Student: The target is an HK97 gp10 family phage protein from Limosilactobacillus, possibly just one domain of it: MSKNFVKLEGITELSNGLKDRTHMSDVKAIVKQNGAELQSKAQDNMDQAYTKGYSTGATKRSTSVRIADRGLTAIVGPHTKYFSYLEYGTRFMDAKPTLGPALTYQALRFVDQLNRLFM

The starting binder is a nanobody: EVQLVESGGGLVQPGGSLRLSCAASGSTISTYATAWYRQAPGKGRELVAGILSSGSTLYADSVKGRFTISRDNAKNTLYLQMNSLRPEDTAVYYCAFMGLRRGNPGITAYWGQGTLVTVSS

Where do they meet?

Tutor: Mainly along the target's helical stretch from Leu103 to Arg116. The binder's CDR1 and CDR2 lie against target Thr104, Tyr105 and Leu108, and its framework meets Val111, Asp112, Asn115 and Arg116. CDR3 touches the helix too, and reaches the target's N-terminal segment around Lys7. Numbering is sequential along each chain, with no antibody scheme.

Every structure and binding effect described here is computed, not measured. Each design is made from, and compared with, the best so far, which we call the template.

Student: What does G99E do, in CDR3?

Tutor: The modelled interface is essentially unchanged, so the template stays. Binder Gly99 only grazes target Thr104, and the glutamate finds no lasting partner. Elsewhere, binder Ala35 meets target Leu108, binder Pro105 meets target Lys3, and binder Arg101 forms a salt bridge with target Glu9, all without net benefit.

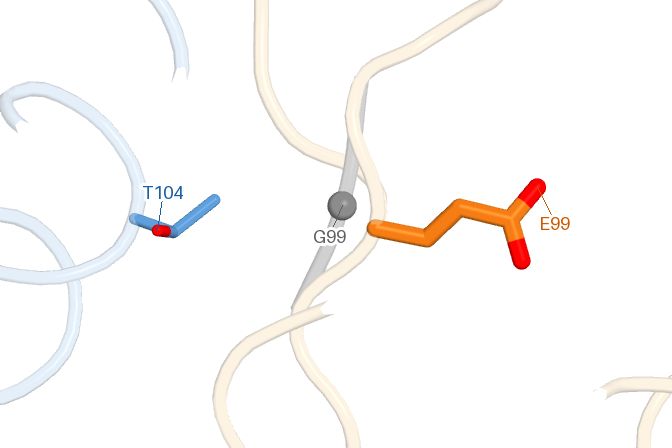
G99E near target Thr104, with the old side chain gray, the new one orange and target residues blue. These views use one predicted model apiece and draw its polar contacts as dashes; the text follows the consensus of the predictions, so the two can differ.

Student: And L52F/L58Y, in CDR2?

Tutor: The pair is expected to hurt badly and is dropped. Both leucines rest against target Tyr105, and with aromatic rings in their place no reliable complex is predicted. The rings may be too bulky, though this design cannot apportion the blame.

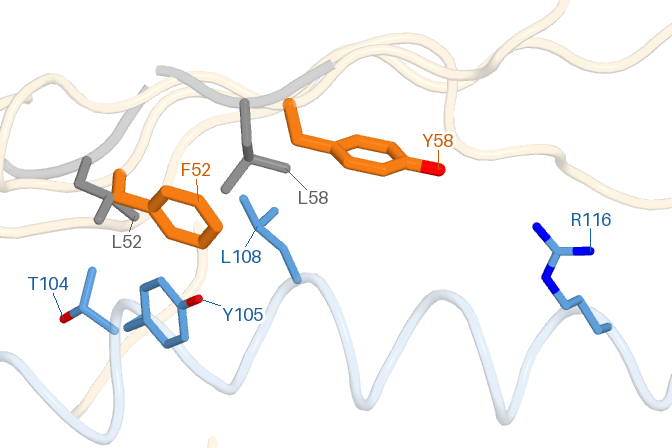
L52F/L58Y with target Thr104, Tyr105, Leu108 and Arg116.

Student: What about L100N, in CDR3?

Tutor: The modelled interface improves, and this becomes the template. Binder Leu100 touches target Leu103; the asparagine keeps that contact and adds target Gly100. Binder Ala35 also gains target Leu108, and binder Arg102 gains target Tyr88. A polar amide may suit this end of the helix, where backbone groups can be exposed, although no hydrogen bond from it appears here.

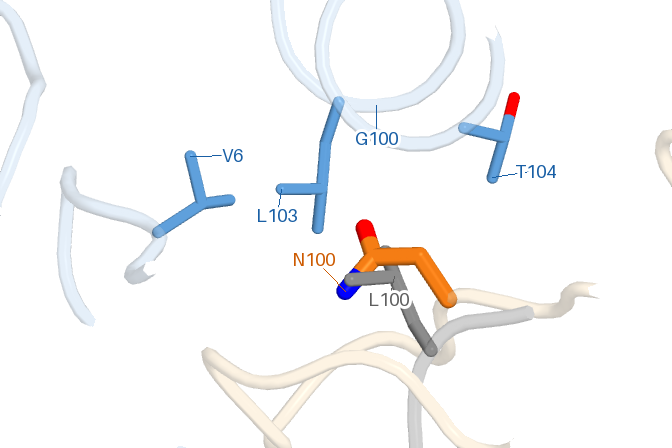
L100N with target Val6, Gly100, Leu103 and Thr104.

Student: How does P105Q fare, further along that loop?

Tutor: It is expected to make little difference and is not kept. Binder Pro105 lies against target Phe5, Val6 and Lys7. Glutamine trades the side-on contacts with Val6 and Lys7 for one with Lys3, retaining Phe5 and the backbone hydrogen bond to Lys7. That bond joins two main chains, so it needs no particular side chain.

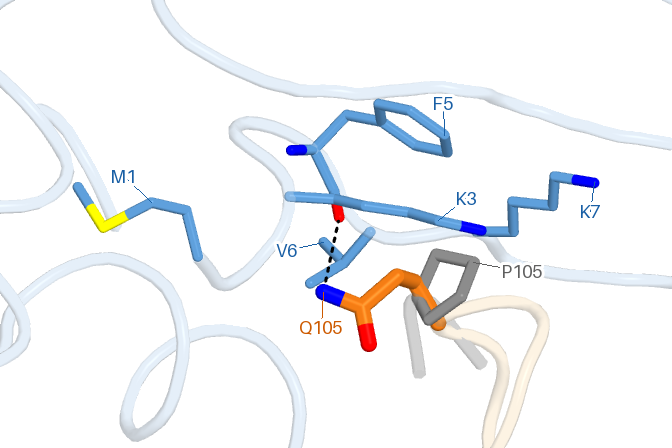
P105Q with target Lys3, Phe5, Val6 and Lys7.

Student: What happens with M98Q, near the start of CDR3?

Tutor: The modelled interface deteriorates sharply, so methionine stays. Binder Met98 sits against target Leu108 and Val111, whereas the glutamine design has no dependable placement. The side chains are similar in length, which suggests a problem of polarity: an amide on this greasy patch would give up water without finding new hydrogen bonds.

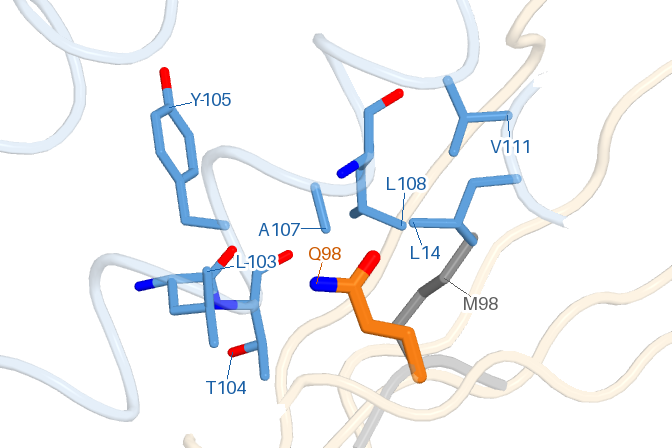
M98Q laid onto the template's pose, with target Thr104, Ala107, Leu108 and Val111.

Student: And A33L, in CDR1?

Tutor: Expect it to hurt a great deal; alanine is retained. The methyl group of binder Ala33 fits against target Thr104 and Leu108, and with leucine the docking becomes uncertain. Both residues are nonpolar, so the likely trouble is a lack of room.

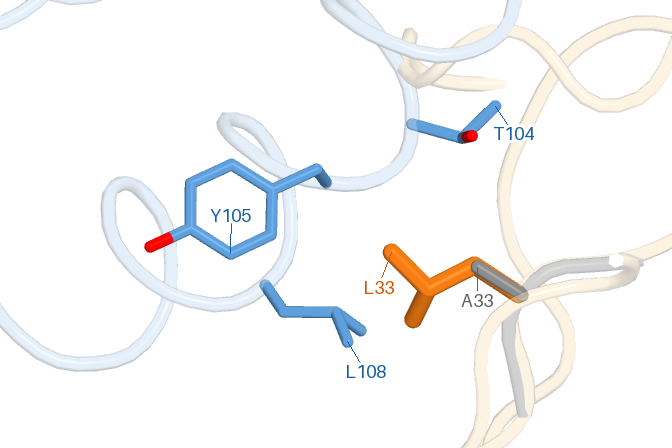
A33L laid onto the template's pose, with target Thr104, Tyr105 and Leu108.

Student: What does L58G do in CDR2?

Tutor: It brings a large deterioration in the modelled interface and is set aside. Binder Leu58 leans on target Tyr105, and with glycine no convincing complex emerges. Removing the side chain presumably uncovers that ring, and may loosen the binder's backbone too.

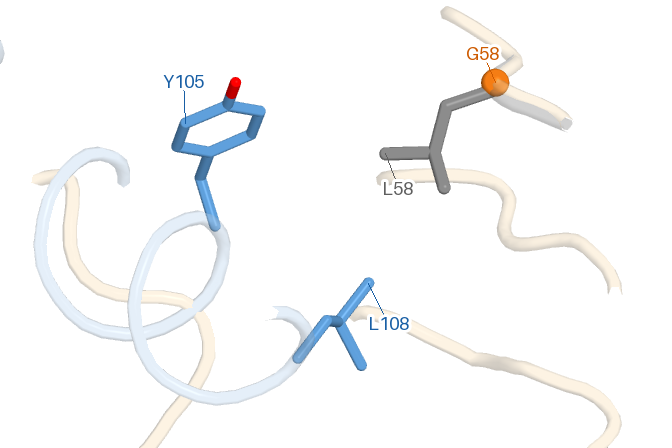
L58G laid onto the template's pose, with target Tyr105 and Leu108.

Student: How about I107Y/A109S, late in CDR3?

Tutor: Together they are expected to hurt severely, and the template stands. Binder Ile107 nestles among target Leu14, Leu103, Thr104 and Ala107, while binder Ala109 just brushes Leu14. The new design cannot be placed with confidence. It adds bulk at one position and polarity at both, so neither substitution can be singled out.

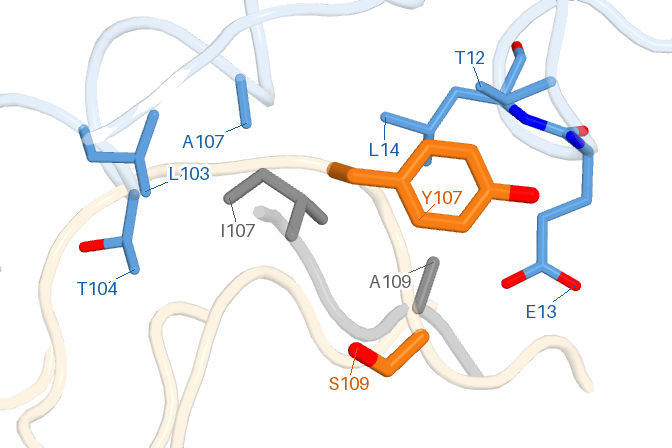
I107Y/A109S laid onto the template's pose, with target Leu14, Leu103, Thr104 and Ala107.

Student: What about I107E on its own?

Tutor: The modelled interface deteriorates greatly, and the glutamate is discarded. The isoleucine's contacts give way to no trustworthy arrangement. Its surroundings, including target Leu14 and Leu103, are mostly hydrocarbon, where burying a negative charge would probably be costly.

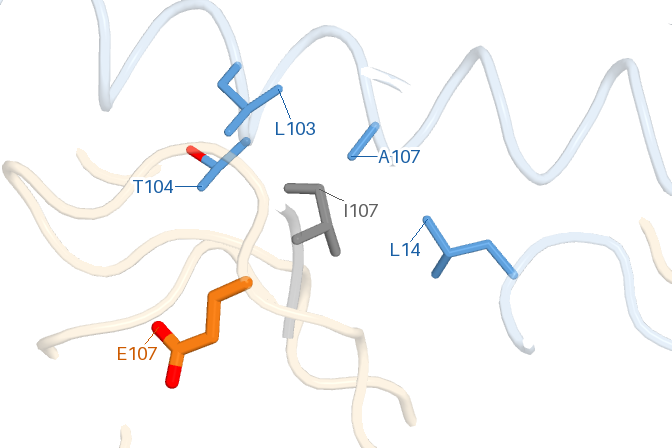
I107E laid onto the template's pose, with target Leu14, Leu103, Thr104 and Ala107.

Student: And N104M, in the middle of CDR3?

Tutor: This is expected to hurt, so it is left out. Neither the binder's asparagine nor the methionine holds a steady contact with the target, but neighboring binder Pro105 loses target Val6. The effect may be indirect, through the shape of the loop.

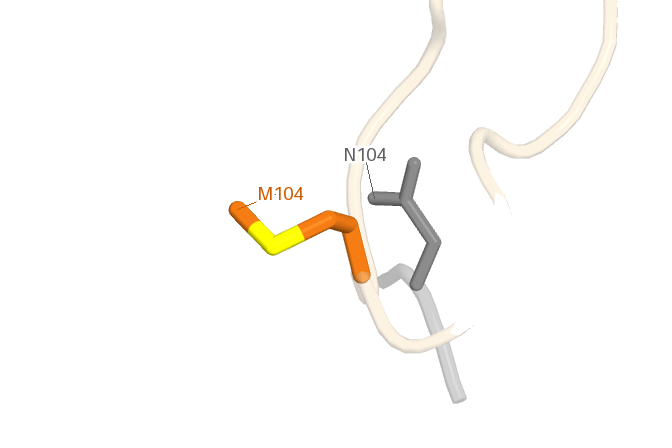
N104M, with no target residue close enough to be drawn.

Student: What comes of I107R?

Tutor: A steep deterioration of the modelled interface, so the template is unchanged. Where isoleucine sits among target Leu14, Leu103 and Ala107, arginine yields no credible complex. Taken with the glutamate result, this suggests that the patch resists charge of either sign.

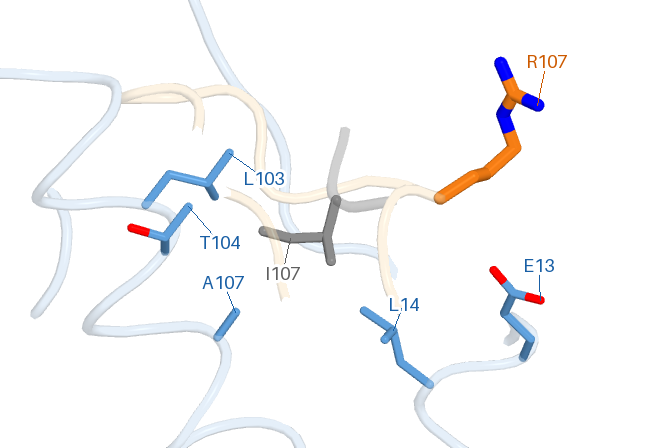
I107R laid onto the template's pose, with target Glu13, Leu14, Leu103 and Ala107.

Student: What does G106S do, next door?

Tutor: It is expected neither to help nor to hurt appreciably, and is not adopted. Binder Gly106 skims target Lys7 and Leu103, while serine makes a hydrogen bond to target Glu9. That bond may simply replace one with water, or be offset by losing glycine's flexibility.

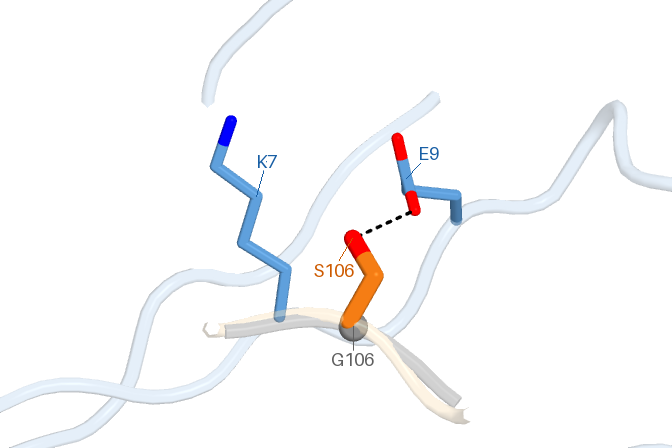
G106S with target Lys7 and Glu9.

Student: How does L58Y behave alone?

Tutor: The modelled interface deteriorates, and leucine remains. Binder Leu58 touches target Tyr105, but the new tyrosine keeps no stable contact. With both glycine and tyrosine doing worse, a medium aliphatic side chain seems the best fit. The loss is milder than with L52F/L58Y, hinting that Phe52 adds harm, although the templates differ.

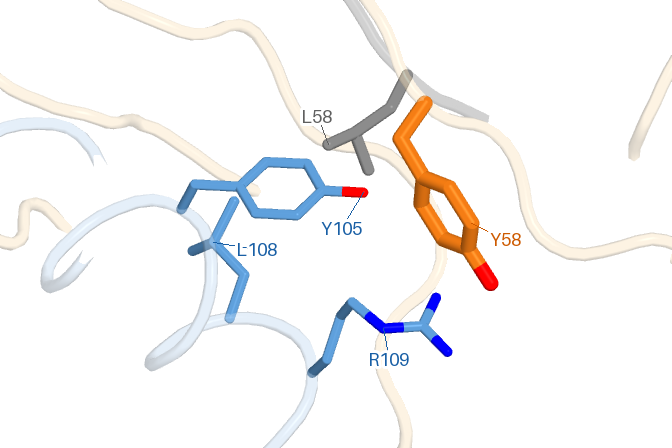
L58Y with target Tyr105, Leu108 and Arg109.

Student: And N104T?

Tutor: Threonine is expected to hurt and is not carried forward. It makes a glancing contact with target Lys3, where binder Asn104 has no steady partner, so contacts do not explain the loss. Asparagine adopts unusual turn conformations more readily than threonine or methionine, which might account for both results.

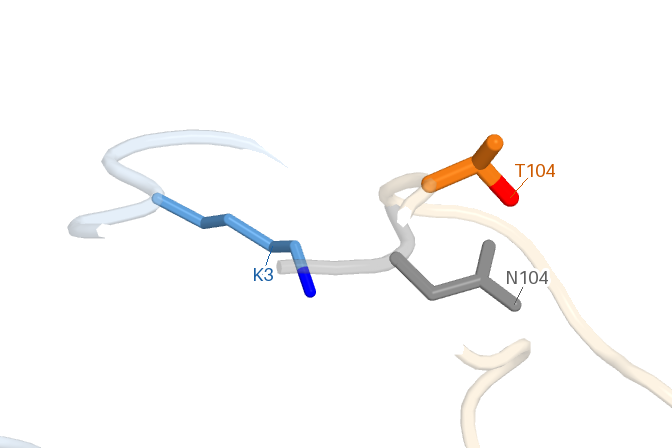
N104T with target Lys3.

Student: What about R102T/P105Y, both in CDR3?

Tutor: With this pair the modelled interface deteriorates, so we keep the template. Binder Thr102 loses the arginine's contact with target Tyr88. Binder Tyr105 touches and hydrogen-bonds to target Lys3, and keeps Phe5 and the backbone bond to Lys7, but gives up the proline's packing on Val6 and Lys7. Either substitution could be responsible.

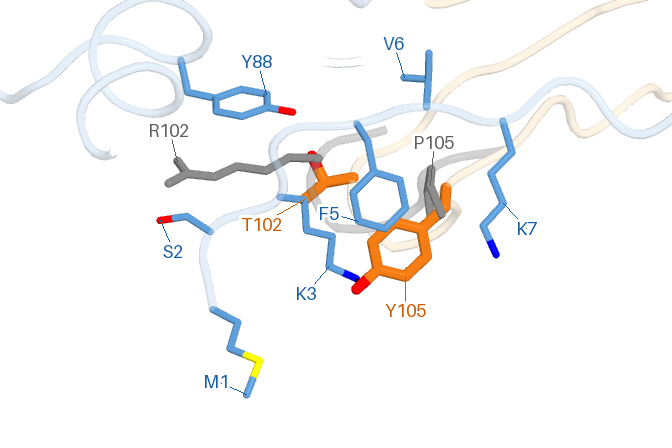
R102T/P105Y with target Lys3, Phe5, Val6, Lys7 and Tyr88.

Student: How does N104G/I107Y fare?

Tutor: The modelled interface improves greatly, making this the new template. Binder Gly104 scarcely reaches target Met1. Binder Tyr107 keeps the isoleucine's contacts with target Leu103 and Ala107, leaves Leu14 and Thr104, and gains Leu8, Phe110 and Val111, spanning the target's strand and helix. Binder Met98 picks up target Thr104, and binder Asn100 exchanges its Leu103 contact for a hydrogen bond to the backbone of target Gly100. Binder Arg102 leaves target Tyr88.

Tyrosine at 107 does poorly alongside A109S, so context matters. Glycine may let the loop bend to seat the ring, or the serine may be the obstacle in that other pair. Neither substitution is seen alone, so the credit is shared.

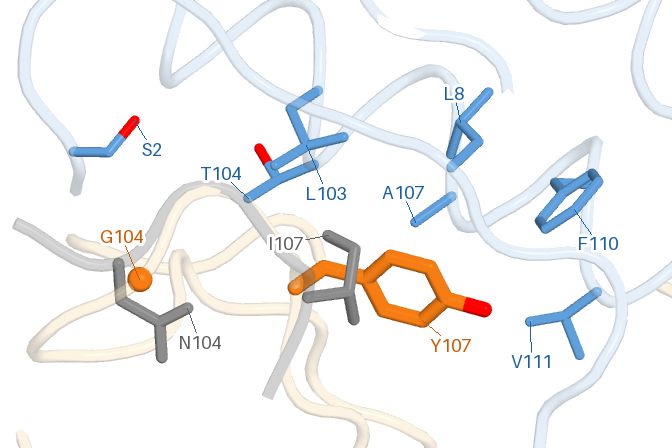
N104G/I107Y with target Leu8, Leu103, Ala107, Phe110 and Val111.

Student: What does P105K do on this template?

Tutor: It is expected to hurt substantially, and proline stays. Binder Lys105 keeps the backbone bond to target Lys7 but loses the packing against Phe5, Val6 and Lys7. Binder Asn100 also loses its hydrogen bond to target Gly100. Glutamine, tolerated on the previous template, retains Phe5, so that contact may matter. Repulsion from target Lys3 and Lys7 could contribute as well.

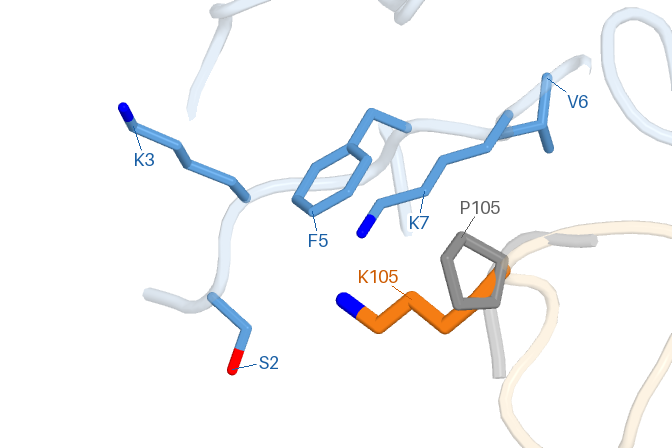
P105K with target Lys3, Phe5, Val6 and Lys7.

Student: And G104D/Y107P?

Tutor: The modelled interface deteriorates drastically, with no well-defined complex, and the pair is dropped. Binder Gly104 has only its faint contact with target Met1 to lose, but proline could hardly cover the tyrosine's span from target Leu8 to Val111. Both substitutions also restrict the backbone, and their effects cannot be separated.

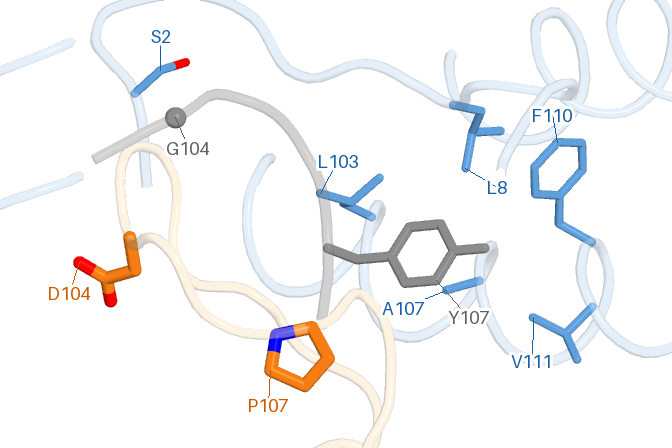
G104D/Y107P laid onto the template's pose, with target Leu8, Leu103, Ala107, Phe110 and Val111.

Student: What about Y107H?

Tutor: Histidine is expected to hurt heavily, so tyrosine is kept. The binder's tyrosine lies among target Leu8, Leu103, Ala107, Phe110 and Val111, while the histidine design has no reliable fit. Being aromatic is apparently not enough: a smaller, more polar ring probably fills this hydrophobic pocket poorly.

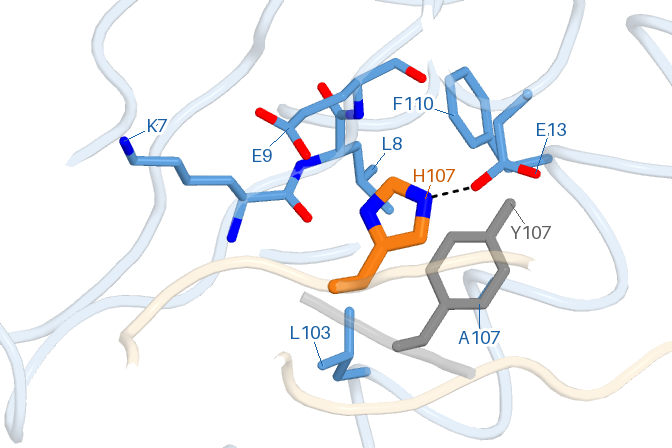
Y107H with target Leu8, Glu9, Leu103, Ala107 and Phe110.

Student: Which design is best overall?

Tutor: The one carrying L100N/N104G/I107Y, whose modelled interface is confident and far better than the starting one: EVQLVESGGGLVQPGGSLRLSCAASGSTISTYATAWYRQAPGKGRELVAGILSSGSTLYADSVKGRFTISRDNAKNTLYLQMNSLRPEDTAVYYCAFMGNRRGGPGYTAYWGQGTLVTVSS

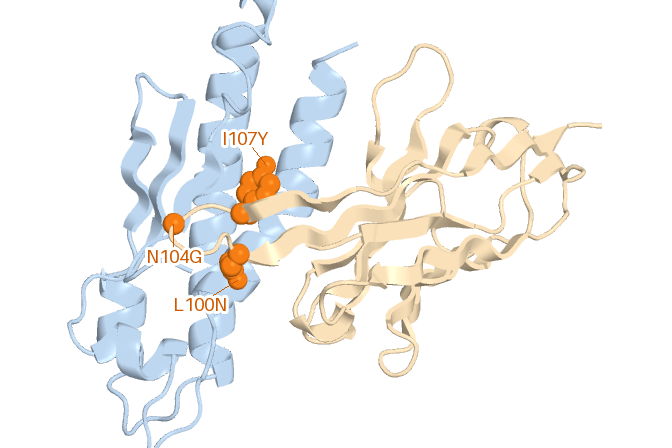
The whole final complex, with the target pale blue, the binder pale orange and side chains that differ from the start as orange spheres.

Student: So what does this target want from a binder?

Tutor: The predictions favor closely fitted nonpolar side chains along its helix. That means a small alanine at binder 33 against target Thr104 and Leu108, methionine at 98 over Leu108 and Val111, and leucines at 52 and 58 on target Tyr105. At binder 107 they favor tyrosine, paired with glycine at 104 and with Ala109 retained, filling the pocket lined by target Leu8, Leu103 and Phe110.

Around that core, they favor asparagine at binder 100, bonding to the backbone of target Gly100, and proline at 105, lying along target Phe5 to Lys7. Binder Arg101 pairs with target Glu9. In the framework, Tyr37, Arg45, Leu47 and Trp111 cover the target from Leu108 to Asn115, and Glu46 pairs with target Arg116, though no substitution tests these contacts.

On the binder, the predictions argue against charge or histidine at 107, a polar amide at 98, extra bulk at 33, glycine or tyrosine at 58, lysine at 105, and methionine or threonine at 104. An added hydrogen bond at the rim, as with Ser106, is not by itself expected to strengthen binding.